Q: A lone histidine stands among the leucines and arginines of a mostly helical site on the chaperone modulator CbpM from Kordiimonas.

The target sequence is MSTIKESDVVARIDSLTVERLDLYISHGWVAPDLETPPSVPHEAEGRQFADIDIARLQLIEQLREDMGLNEEAVPVVLALLDQVHGLRHQLRCLGQAVEQQPEDVRQRITALFDKRLR

The starting minibinder is LISEKEFIKERLEFLFEIFAKSGDFSLLAVIDTMLYLADEFDADEDGEDDEKSVVYMSDADFYALLMKALKYRYREYKNGNSPAFKKLFKRR

Folding the sequences together gives this model.
């Protein structure tokens, strides 16, 4: 599992500050992959993020700072995005399951879809 | 194949209907952009170029495409080229 330190995240996204990152985490708009255990201060390990979280943070910055999206709308956009990713994942898994079927099953599935289109 | 395409489009159309009732202009721009990208998948469904597929591209590539499309559509709004967004926004 590949993770990225908080300092690298802030460095990669020029517009992002630690203060805005803290704000986004406090709102639940992004979640670190590894949180410091309650008994250990944050400075001991730091927050870490997945690669996809970089793209999510860039989107949040564009929505808020470039487009002026209000704070009530940000979580709705992110929830929509999560739903879209879930659907895309389900469709990819279905496609893989179909490819794993014997050739005669795959041909029957394809024929049923082709027949329906006519 | 066809169920994969229709599943995504039906979900996005449902979300657009919900957010049209909310009147949130920036959010409608996001949904409209996603529907536009889904229509691009329909145009390329029979093609061999899977990196352009909204369904099959990586999540990171989808974010990048979405941000690019949003920038374009938001610019159109600021230039007054989207009357639907204009109507929704003036009531706020």
């Amino acid at each position: 599992m590949s993770t990225i330190k908080e300092s690298d995240v802030v460095a990669r996204i020029d517009s992002l500050t630690v203060e805005r990152l803290d704000l986004y985490i406090s709102h639940g708009w992004v979640a670190p992959d590894l949180e410091t255990p309650p008994s250990v201060p944050h400075e001991a390990e730091g927050r870490q993020f997945a690669d996809i979280d970089i793209a999510r943070l860039q989107l949040i910055e564009q929505l808020r700072e470039d487009m002026g999206l209000n704070e009530e709308a940000v979580p709705v956009v992110l929830a929509l995005l999560d739903q879209v990713h879930g659907l895309r994942h389900q469709l990819r898994c279905l496609g893989q399951a179909v490819e794993q079927q014997p050739e005669d099953v795959r041909q029957r599935i394809t024929a049923l879809f082709d027949k329906r289109l006519r | 194949l066809i169920s994969e395409k229709e599943f995504i489009k039906e979900r996005l159309e449902f979300l657009f209907e919900i957010f049209a009732k909310s009147g949130d202009f920036s959010l409608l721009a996001v949904i409209d952009t996603m529907l536009y990208l889904a229509d691009e998948f329909d145009a390329d469904e029979d093609g061999e170029d899977d990196e352009k597929s909204v369904v099959y591209m990586s999540d990171a590539d989808f974010y990048a495409l979405l941000m690019k499309a949003l920038k374009y559509r938001y610019r159109e709004y600021k230039n007054g080229n989207s009357p639907a967004f204009k109507k929704l926004f003036k009531r706020r």

What kind of evidence do we have?

A: Every target–binder complex here is a computer model, so the binding outcomes are predicted rather than measured. The starting minibinder, our first working design, has no reliably modeled position on the target. Substitutions are always in the binder, and the residues they contact belong to the target.

Q: What does the first trial, Glu45Phe + Tyr63Glu + Leu70Ala, do?

A: It is predicted to bind much more tightly and becomes the working design. Glu63, in helix 3, forms a salt bridge with Arg56, hydrogen bonds to His85 and rests against Leu81. Phe45, in a loop, meets Leu94 and Phe113, while Ala70 only grazes target Met67. An acid beside arginine and a ring on a nonpolar patch both make chemical sense, but their contributions cannot be separated.

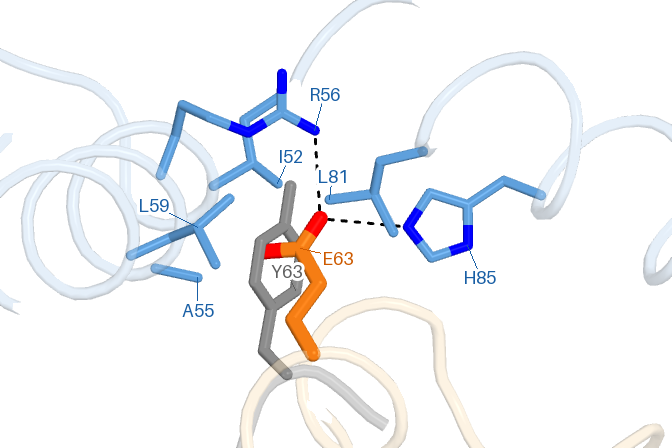
Tyr63Glu is shown near Arg56, Leu81 and His85, with the old side chain gray, the new one orange and target residues blue. Dashes in these pictures mark polar contacts in a single prediction; some don't hold up in repeat predictions, and the text doesn't count them.

Q: What about Leu1Met + Lys5Phe + Val30Trp + Asp42Met?

A: This variant is predicted to bind more weakly, so it is dropped. Met1 loses Gln90, and Phe5 trades Leu87 for Leu91. In helix 2, Trp30 and Met42 keep their predecessors' partners, Val77 and Leu117, while binder Phe41 loses Leu87 and Leu91. The added nonpolar bulk seems mainly to rearrange contacts.

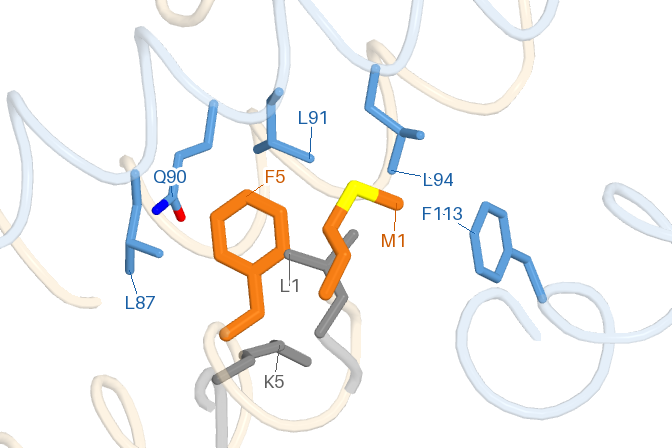
Leu1Met and Lys5Phe appear with target Leu87, Gln90, Leu91 and Leu94.

Q: And Glu6Lys + Ser26Pro + Met34Leu?

A: It is predicted to bind about as tightly, and the working design stays. Position 6 has no lasting contact with either charge. Pro26 adds Gly68 to serine's partners, Met67 and Leu69, but Leu34 only brushes Leu80 and Leu81, where methionine nestles. Gains and losses may cancel.

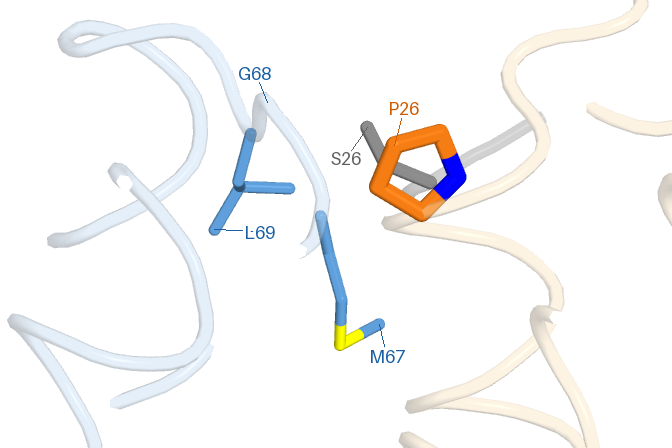
Ser26Pro is drawn beside target Met67, Gly68 and Leu69.

Q: How does Ser22Ala + Ser26Pro + Glu63Tyr fare?

A: The variant is predicted to bind more weakly and is set aside. Position 22 stays clear of the target, and Pro26 keeps serine's partners. Tyr63 lies against Ile52, Ala55, Arg56 and Leu81 but gives up the salt bridge and the His85 hydrogen bond, the likeliest cost.

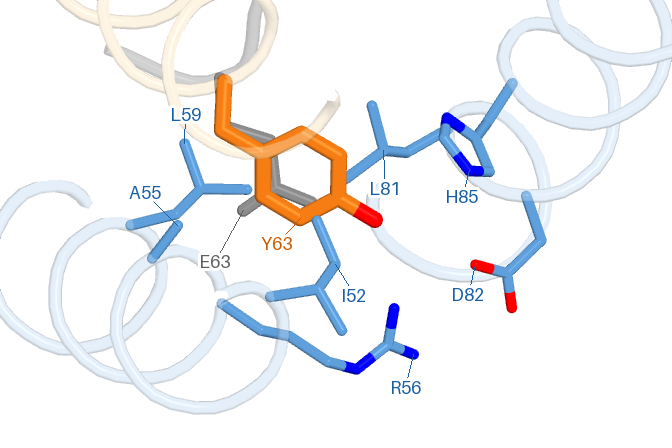
Glu63Tyr is shown among target Ile52, Arg56, Leu81 and His85.

Q: What happens with Ile8Lys + Ser26Pro + Phe41Met + Met67Arg?

A: This set is predicted to bind much more tightly, making it the working design. Arg67, in helix 3, keeps Leu59 and Gln62, exchanges Leu63 for Gln58, and adds a backbone-mediated hydrogen bond with Gln62. Its long stem and polar tip plausibly suit this mixed surface. Met41 keeps Leu87, Arg88 and Leu91 but loses Val84, Lys8 leaves Leu87, and Pro26 holds the same partners. The contacts only partly explain so large a gain.

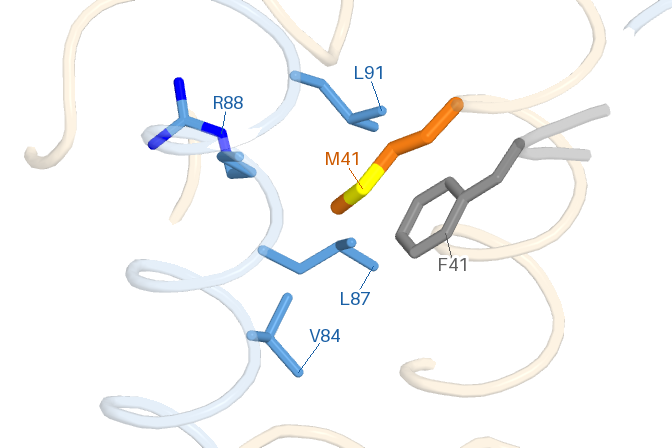
Phe41Met appears with target Val84, Leu87, Arg88 and Leu91.

Q: Where does Lys5Ile + Pro26Ala + Glu63Ile lead?

A: To a variant predicted to bind more weakly, which is not kept. Ile5 loses a faint touch on Gln83, and Ala26 retains proline's partners. Ile63 reaches Ala55 and Leu59, but cannot pair with Arg56 or hydrogen bond to His85.

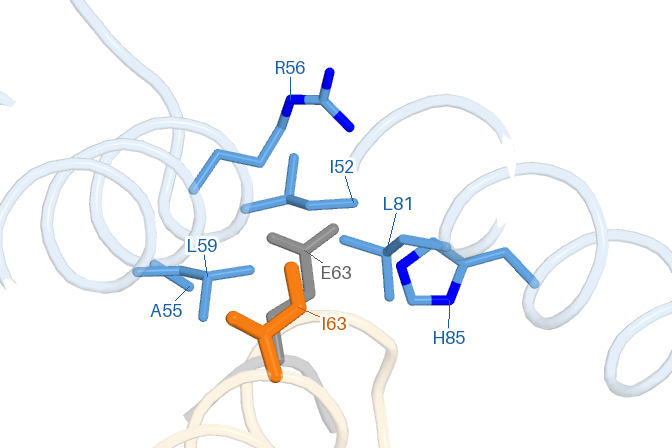
Glu63Ile is drawn with target Ala55, Arg56, Leu59 and His85.

Q: And Lys5Ala + Asp42Ser + Glu63Leu?

A: It too is predicted to bind more weakly and is dropped. Ala5 grazes Leu87 instead of Gln83, and Ser42 loosens the contact with Leu117. Leu63 keeps glutamate's neighbors and adds Ala55, yet lacks its polar bonds. Nonpolar contact here apparently cannot replace the carboxylate.

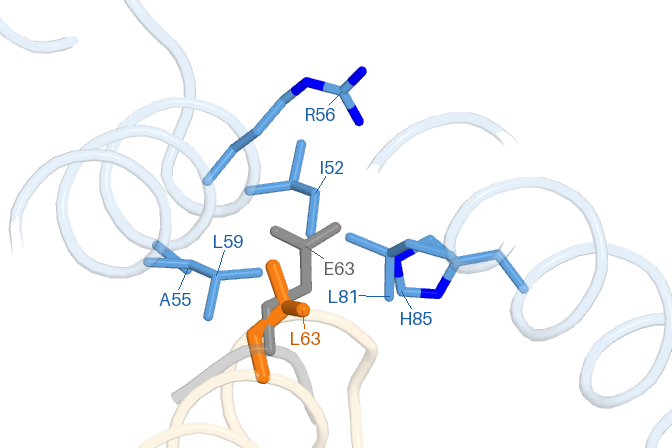
Glu63Leu is shown near target Ile52, Ala55, Arg56 and His85.

Q: What comes of Lys5Leu + Met34Leu + Asp42Glu + Glu63Tyr?

A: The combination is predicted to bind much more weakly and is discarded. Tyr63 again forfeits the bonds to Arg56 and His85. Glu42 leaves Leu117 and just brushes Arg116, Leu5 skims Leu87 and Leu91, and Leu34 keeps Leu80 and Leu81. Binder Val55 also loses its backbone hydrogen bond with Arg92, which may deepen the drop.

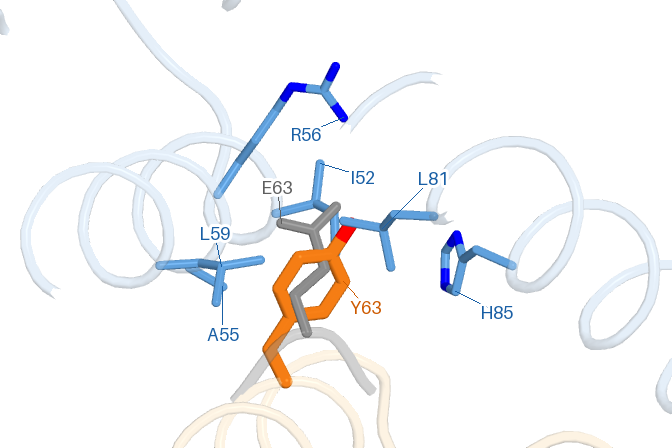
Glu63Tyr appears with target Ala55, Arg56, Leu81 and His85.

Q: How about Glu4Gln + Val54Pro + Phe62Asn?

A: It is predicted to bind much more weakly, with no dependable placement, so the working design stands. Previously, Glu4 grazes Gln83, Val54 makes a backbone hydrogen bond with Arg88, and Phe62 in helix 3 covers Leu81, Val84, His85 and Arg88. Small, polar asparagine probably cannot replace that ring.

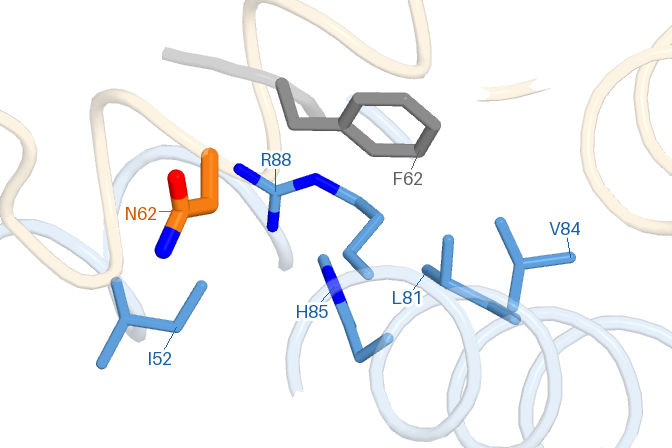
Phe62Asn, laid onto the earlier design's pose, is shown with target Leu81, Val84, His85 and Arg88.

Q: What does Leu27His + Asp39Phe + Ala43Pro + Arg67Met do?

A: This variant is predicted to bind much more weakly, finds no convincing pose and is dropped. It replaces Leu27, which touches Leu69, and Arg67, which engages Gln62. Positions 39 and 43 have no stable contacts beforehand, though proline at 43 could disrupt helix 2. The cause remains unresolved.

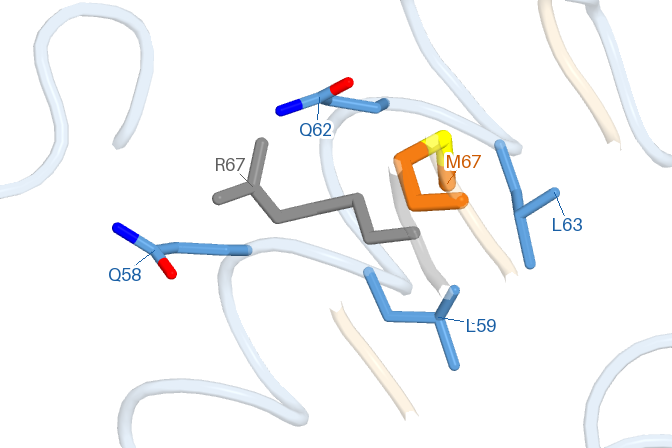
Arg67Met is drawn beside target Gln58, Leu59, Gln62 and Leu63.

Q: And Arg11Ser + Val55Leu + Met57Trp + Arg67Tyr?

A: The set is predicted to bind much more weakly and is not retained. Tyr67 hydrogen bonds to Asp66 and touches target Met67, but abandons Gln58, Leu59 and the Gln62 hydrogen bond. Ser11 loses a light touch on Gln83, Leu55 adds Arg88, and Trp57 preserves the backbone bond to Arg88. Binder Met41 slips off Leu87 and Leu91, so the new contacts may come at the expense of more useful ones.

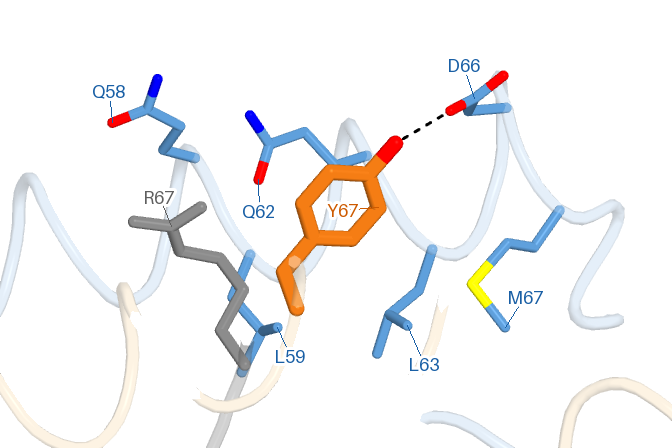
Arg67Tyr is shown with target Gln58, Leu59, Gln62, Asp66 and Met67.

Q: What happens with Asp49Pro + Val54Pro + Ala60Val?

A: It is predicted to bind more tightly and becomes the working design. Position 49 stays off the target, Pro54 keeps the backbone bond to Arg88, and Val60 meets Asp51 and Ile52 as alanine does. Binder Met41 even loses Leu91, so the contacts do not explain the gain. Prolines may stiffen the loop, or valine may fill space better.

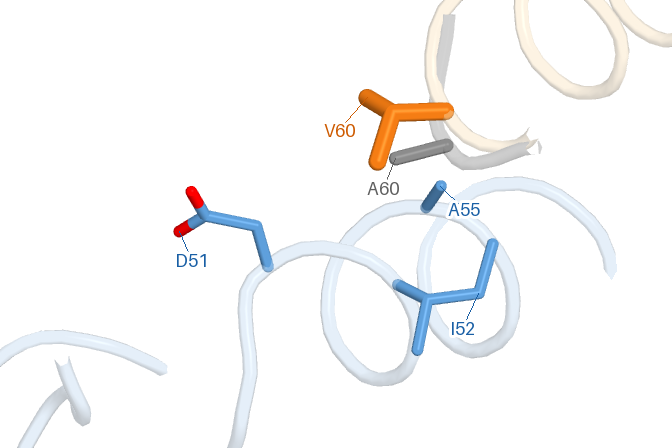
Ala60Val appears with target Asp51, Ile52 and Ala55.

Q: How does Glu4Lys + Leu15Met + Met34Lys + Pro54Val fare?

A: The variant is predicted to bind much more weakly, lacks a reliable pose and is dropped. Beforehand, Glu4 and Pro54 make backbone-mediated bonds with Gln83 and Arg88, respectively, and Leu15 grazes Leu80. Met34 sits against Leu80, Leu81 and Val84, where burying a lysine's charge is probably costly.

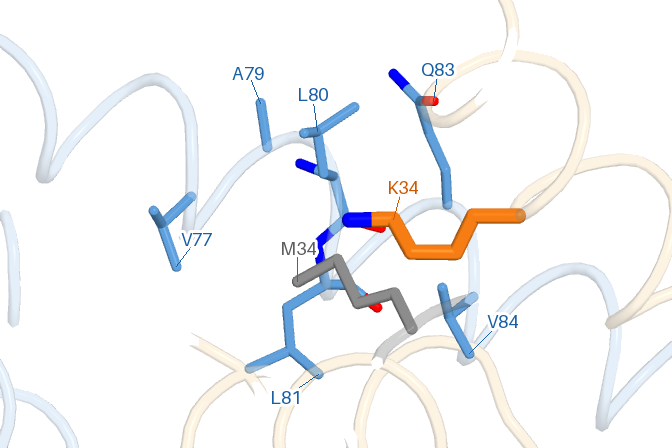
Met34Lys, laid onto the earlier design's pose, is shown with target Leu80, Leu81 and Val84.

Q: What about Leu12Gln + Glu63Lys + Arg67Lys?

A: It is predicted to bind much more weakly, with no trustworthy placement, and is set aside. Lys63 puts a positive charge where glutamate pairs with Arg56, suggesting repulsion. The trial also replaces Leu12, which brushes Leu80, and the arginine engaging Gln62, so either could contribute.

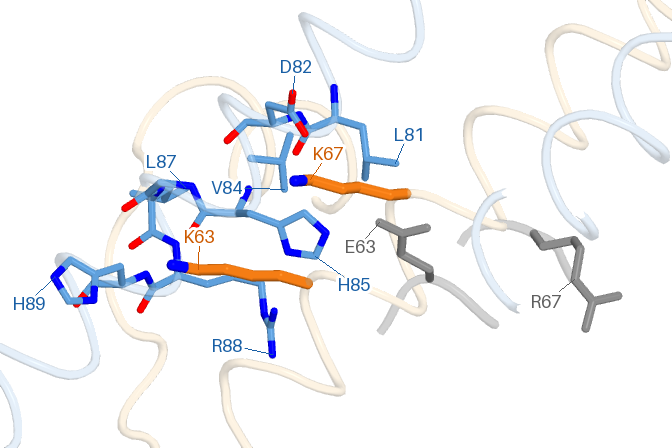
Glu63Lys and Arg67Lys, laid onto the earlier design's pose, appear with target Leu81, His85 and Arg88.

Q: And Ile2Ala + Asp46Glu + Met57Phe + Ser58Asn?

A: These loop substitutions give a variant predicted to bind much more weakly, with no settled pose, and none is kept. In the working design, Ile2 touches Val76, Asp46 touches Thr110, Met57 bonds through its backbone to Arg88, and Ser58 grazes that arginine. Those contacts single out no culprit.

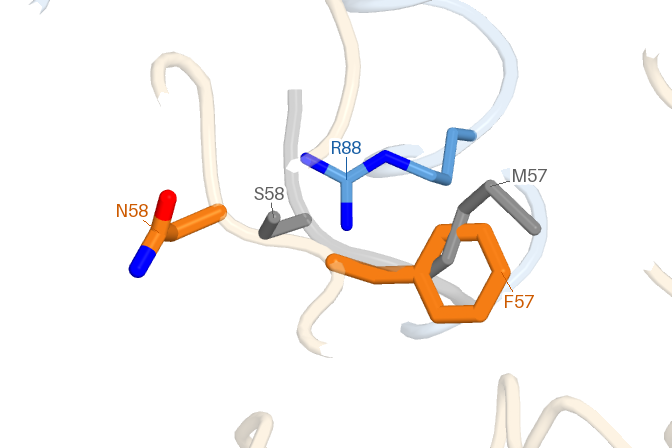
Met57Phe and Ser58Asn are drawn beside target Arg88.

Q: What comes of Glu4Arg + Met57Arg + Phe62Leu + Ala70Val?

A: This combination is predicted to bind much more weakly and is discarded. Leu62 keeps Arg88 but loses Val84 and His85, again suggesting that the ring's breadth matters. Arg4 loses the Gln83 bond, while Arg57 keeps its backbone bond to Arg88. Val70 sits closer to target Met67, but binder Tyr74 loses its hydrogen bond there.

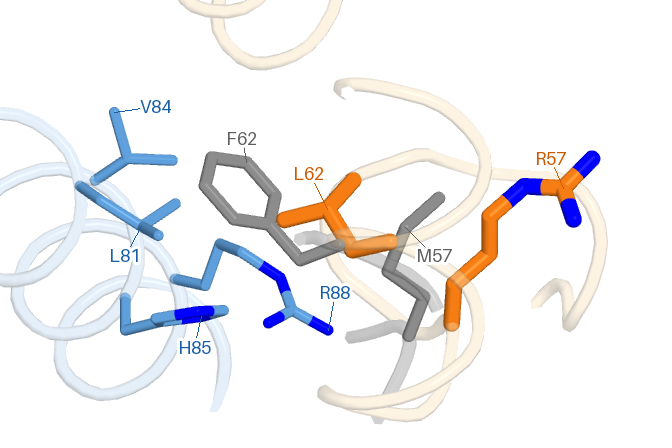
Phe62Leu and Met57Arg are shown with target Val84, His85 and Arg88.

Q: How about Ile2Ala + Pro26Arg + Leu27Phe + Asp42Ser?

A: It is predicted to bind much more weakly, leaving the working design unchanged. Arg26 gains a hydrogen bond to target Met67's backbone, and Phe27 extends beyond Leu69 to Ala73, Val76 and Val77. Ser42 still grazes Leu117. However, Ala2 loses Val76, binder Glu4 loses Gln83, and binder Phe7 leaves Gln83 and Val84. Displacement of the N-terminal segment may outweigh the gains.

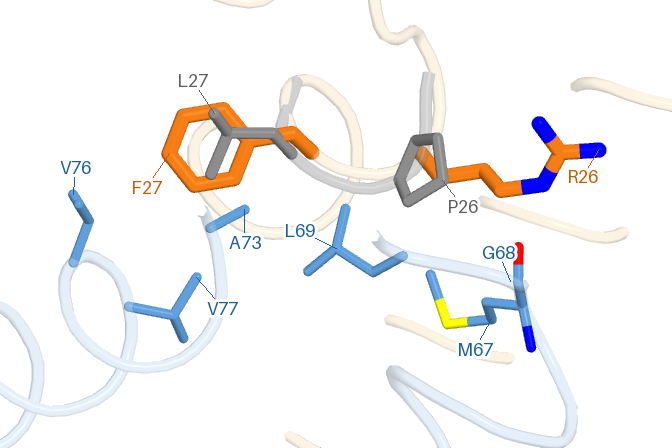
Pro26Arg and Leu27Phe appear with target Met67, Leu69, Val76 and Val77.

Q: Which design comes out best overall?

A: The one completed by Asp49Pro + Val54Pro + Ala60Val, which also carries Glu45Phe + Tyr63Glu + Leu70Ala and Ile8Lys + Ser26Pro + Phe41Met + Met67Arg. It has a confidently modeled interface and is predicted to bind much more tightly than the start.

Its sequence is LISEKEFKKERLEFLFEIFAKSGDFPLLAVIDTMLYLADEMDADFDGEPDEKSPVYMSDVDFEALLRKAAKYRYREYKNGNSPAFKKLFKRR

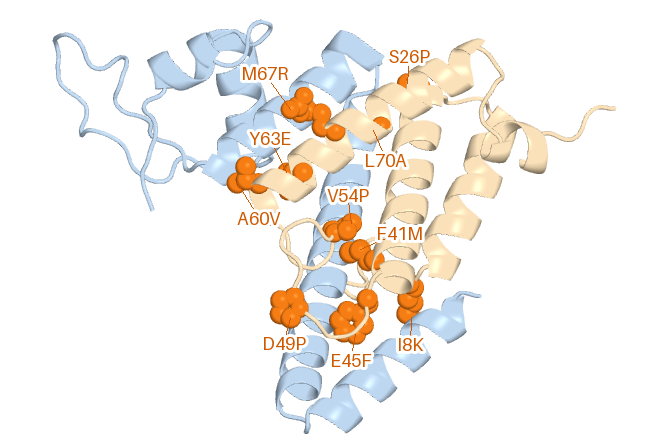
The whole final complex shows the target in pale blue, the binder in pale orange and side chains that differ from the start as orange spheres.

Q: What does this target want from a binder?

A: The predictions most consistently favor glutamate at binder position 63, facing target Arg56 and His85. They also favor Phe62 over Val84, His85 and Arg88, and Arg67 along Gln58, Leu59 and Gln62. Nonpolar side chains at binder positions 34, 41 and 45 cover the target stretch from Leu80 to Leu94, while the loop backbone at 54, 55 and 57 engages Arg88 and Arg92.

Since substitutions always come in groups, individual preferences remain inferences. The predictions argue against nonpolar, aromatic or positive residues at 63, a smaller residue at 62, a charge at 34, and extra bulk that wins local contacts while displacing others.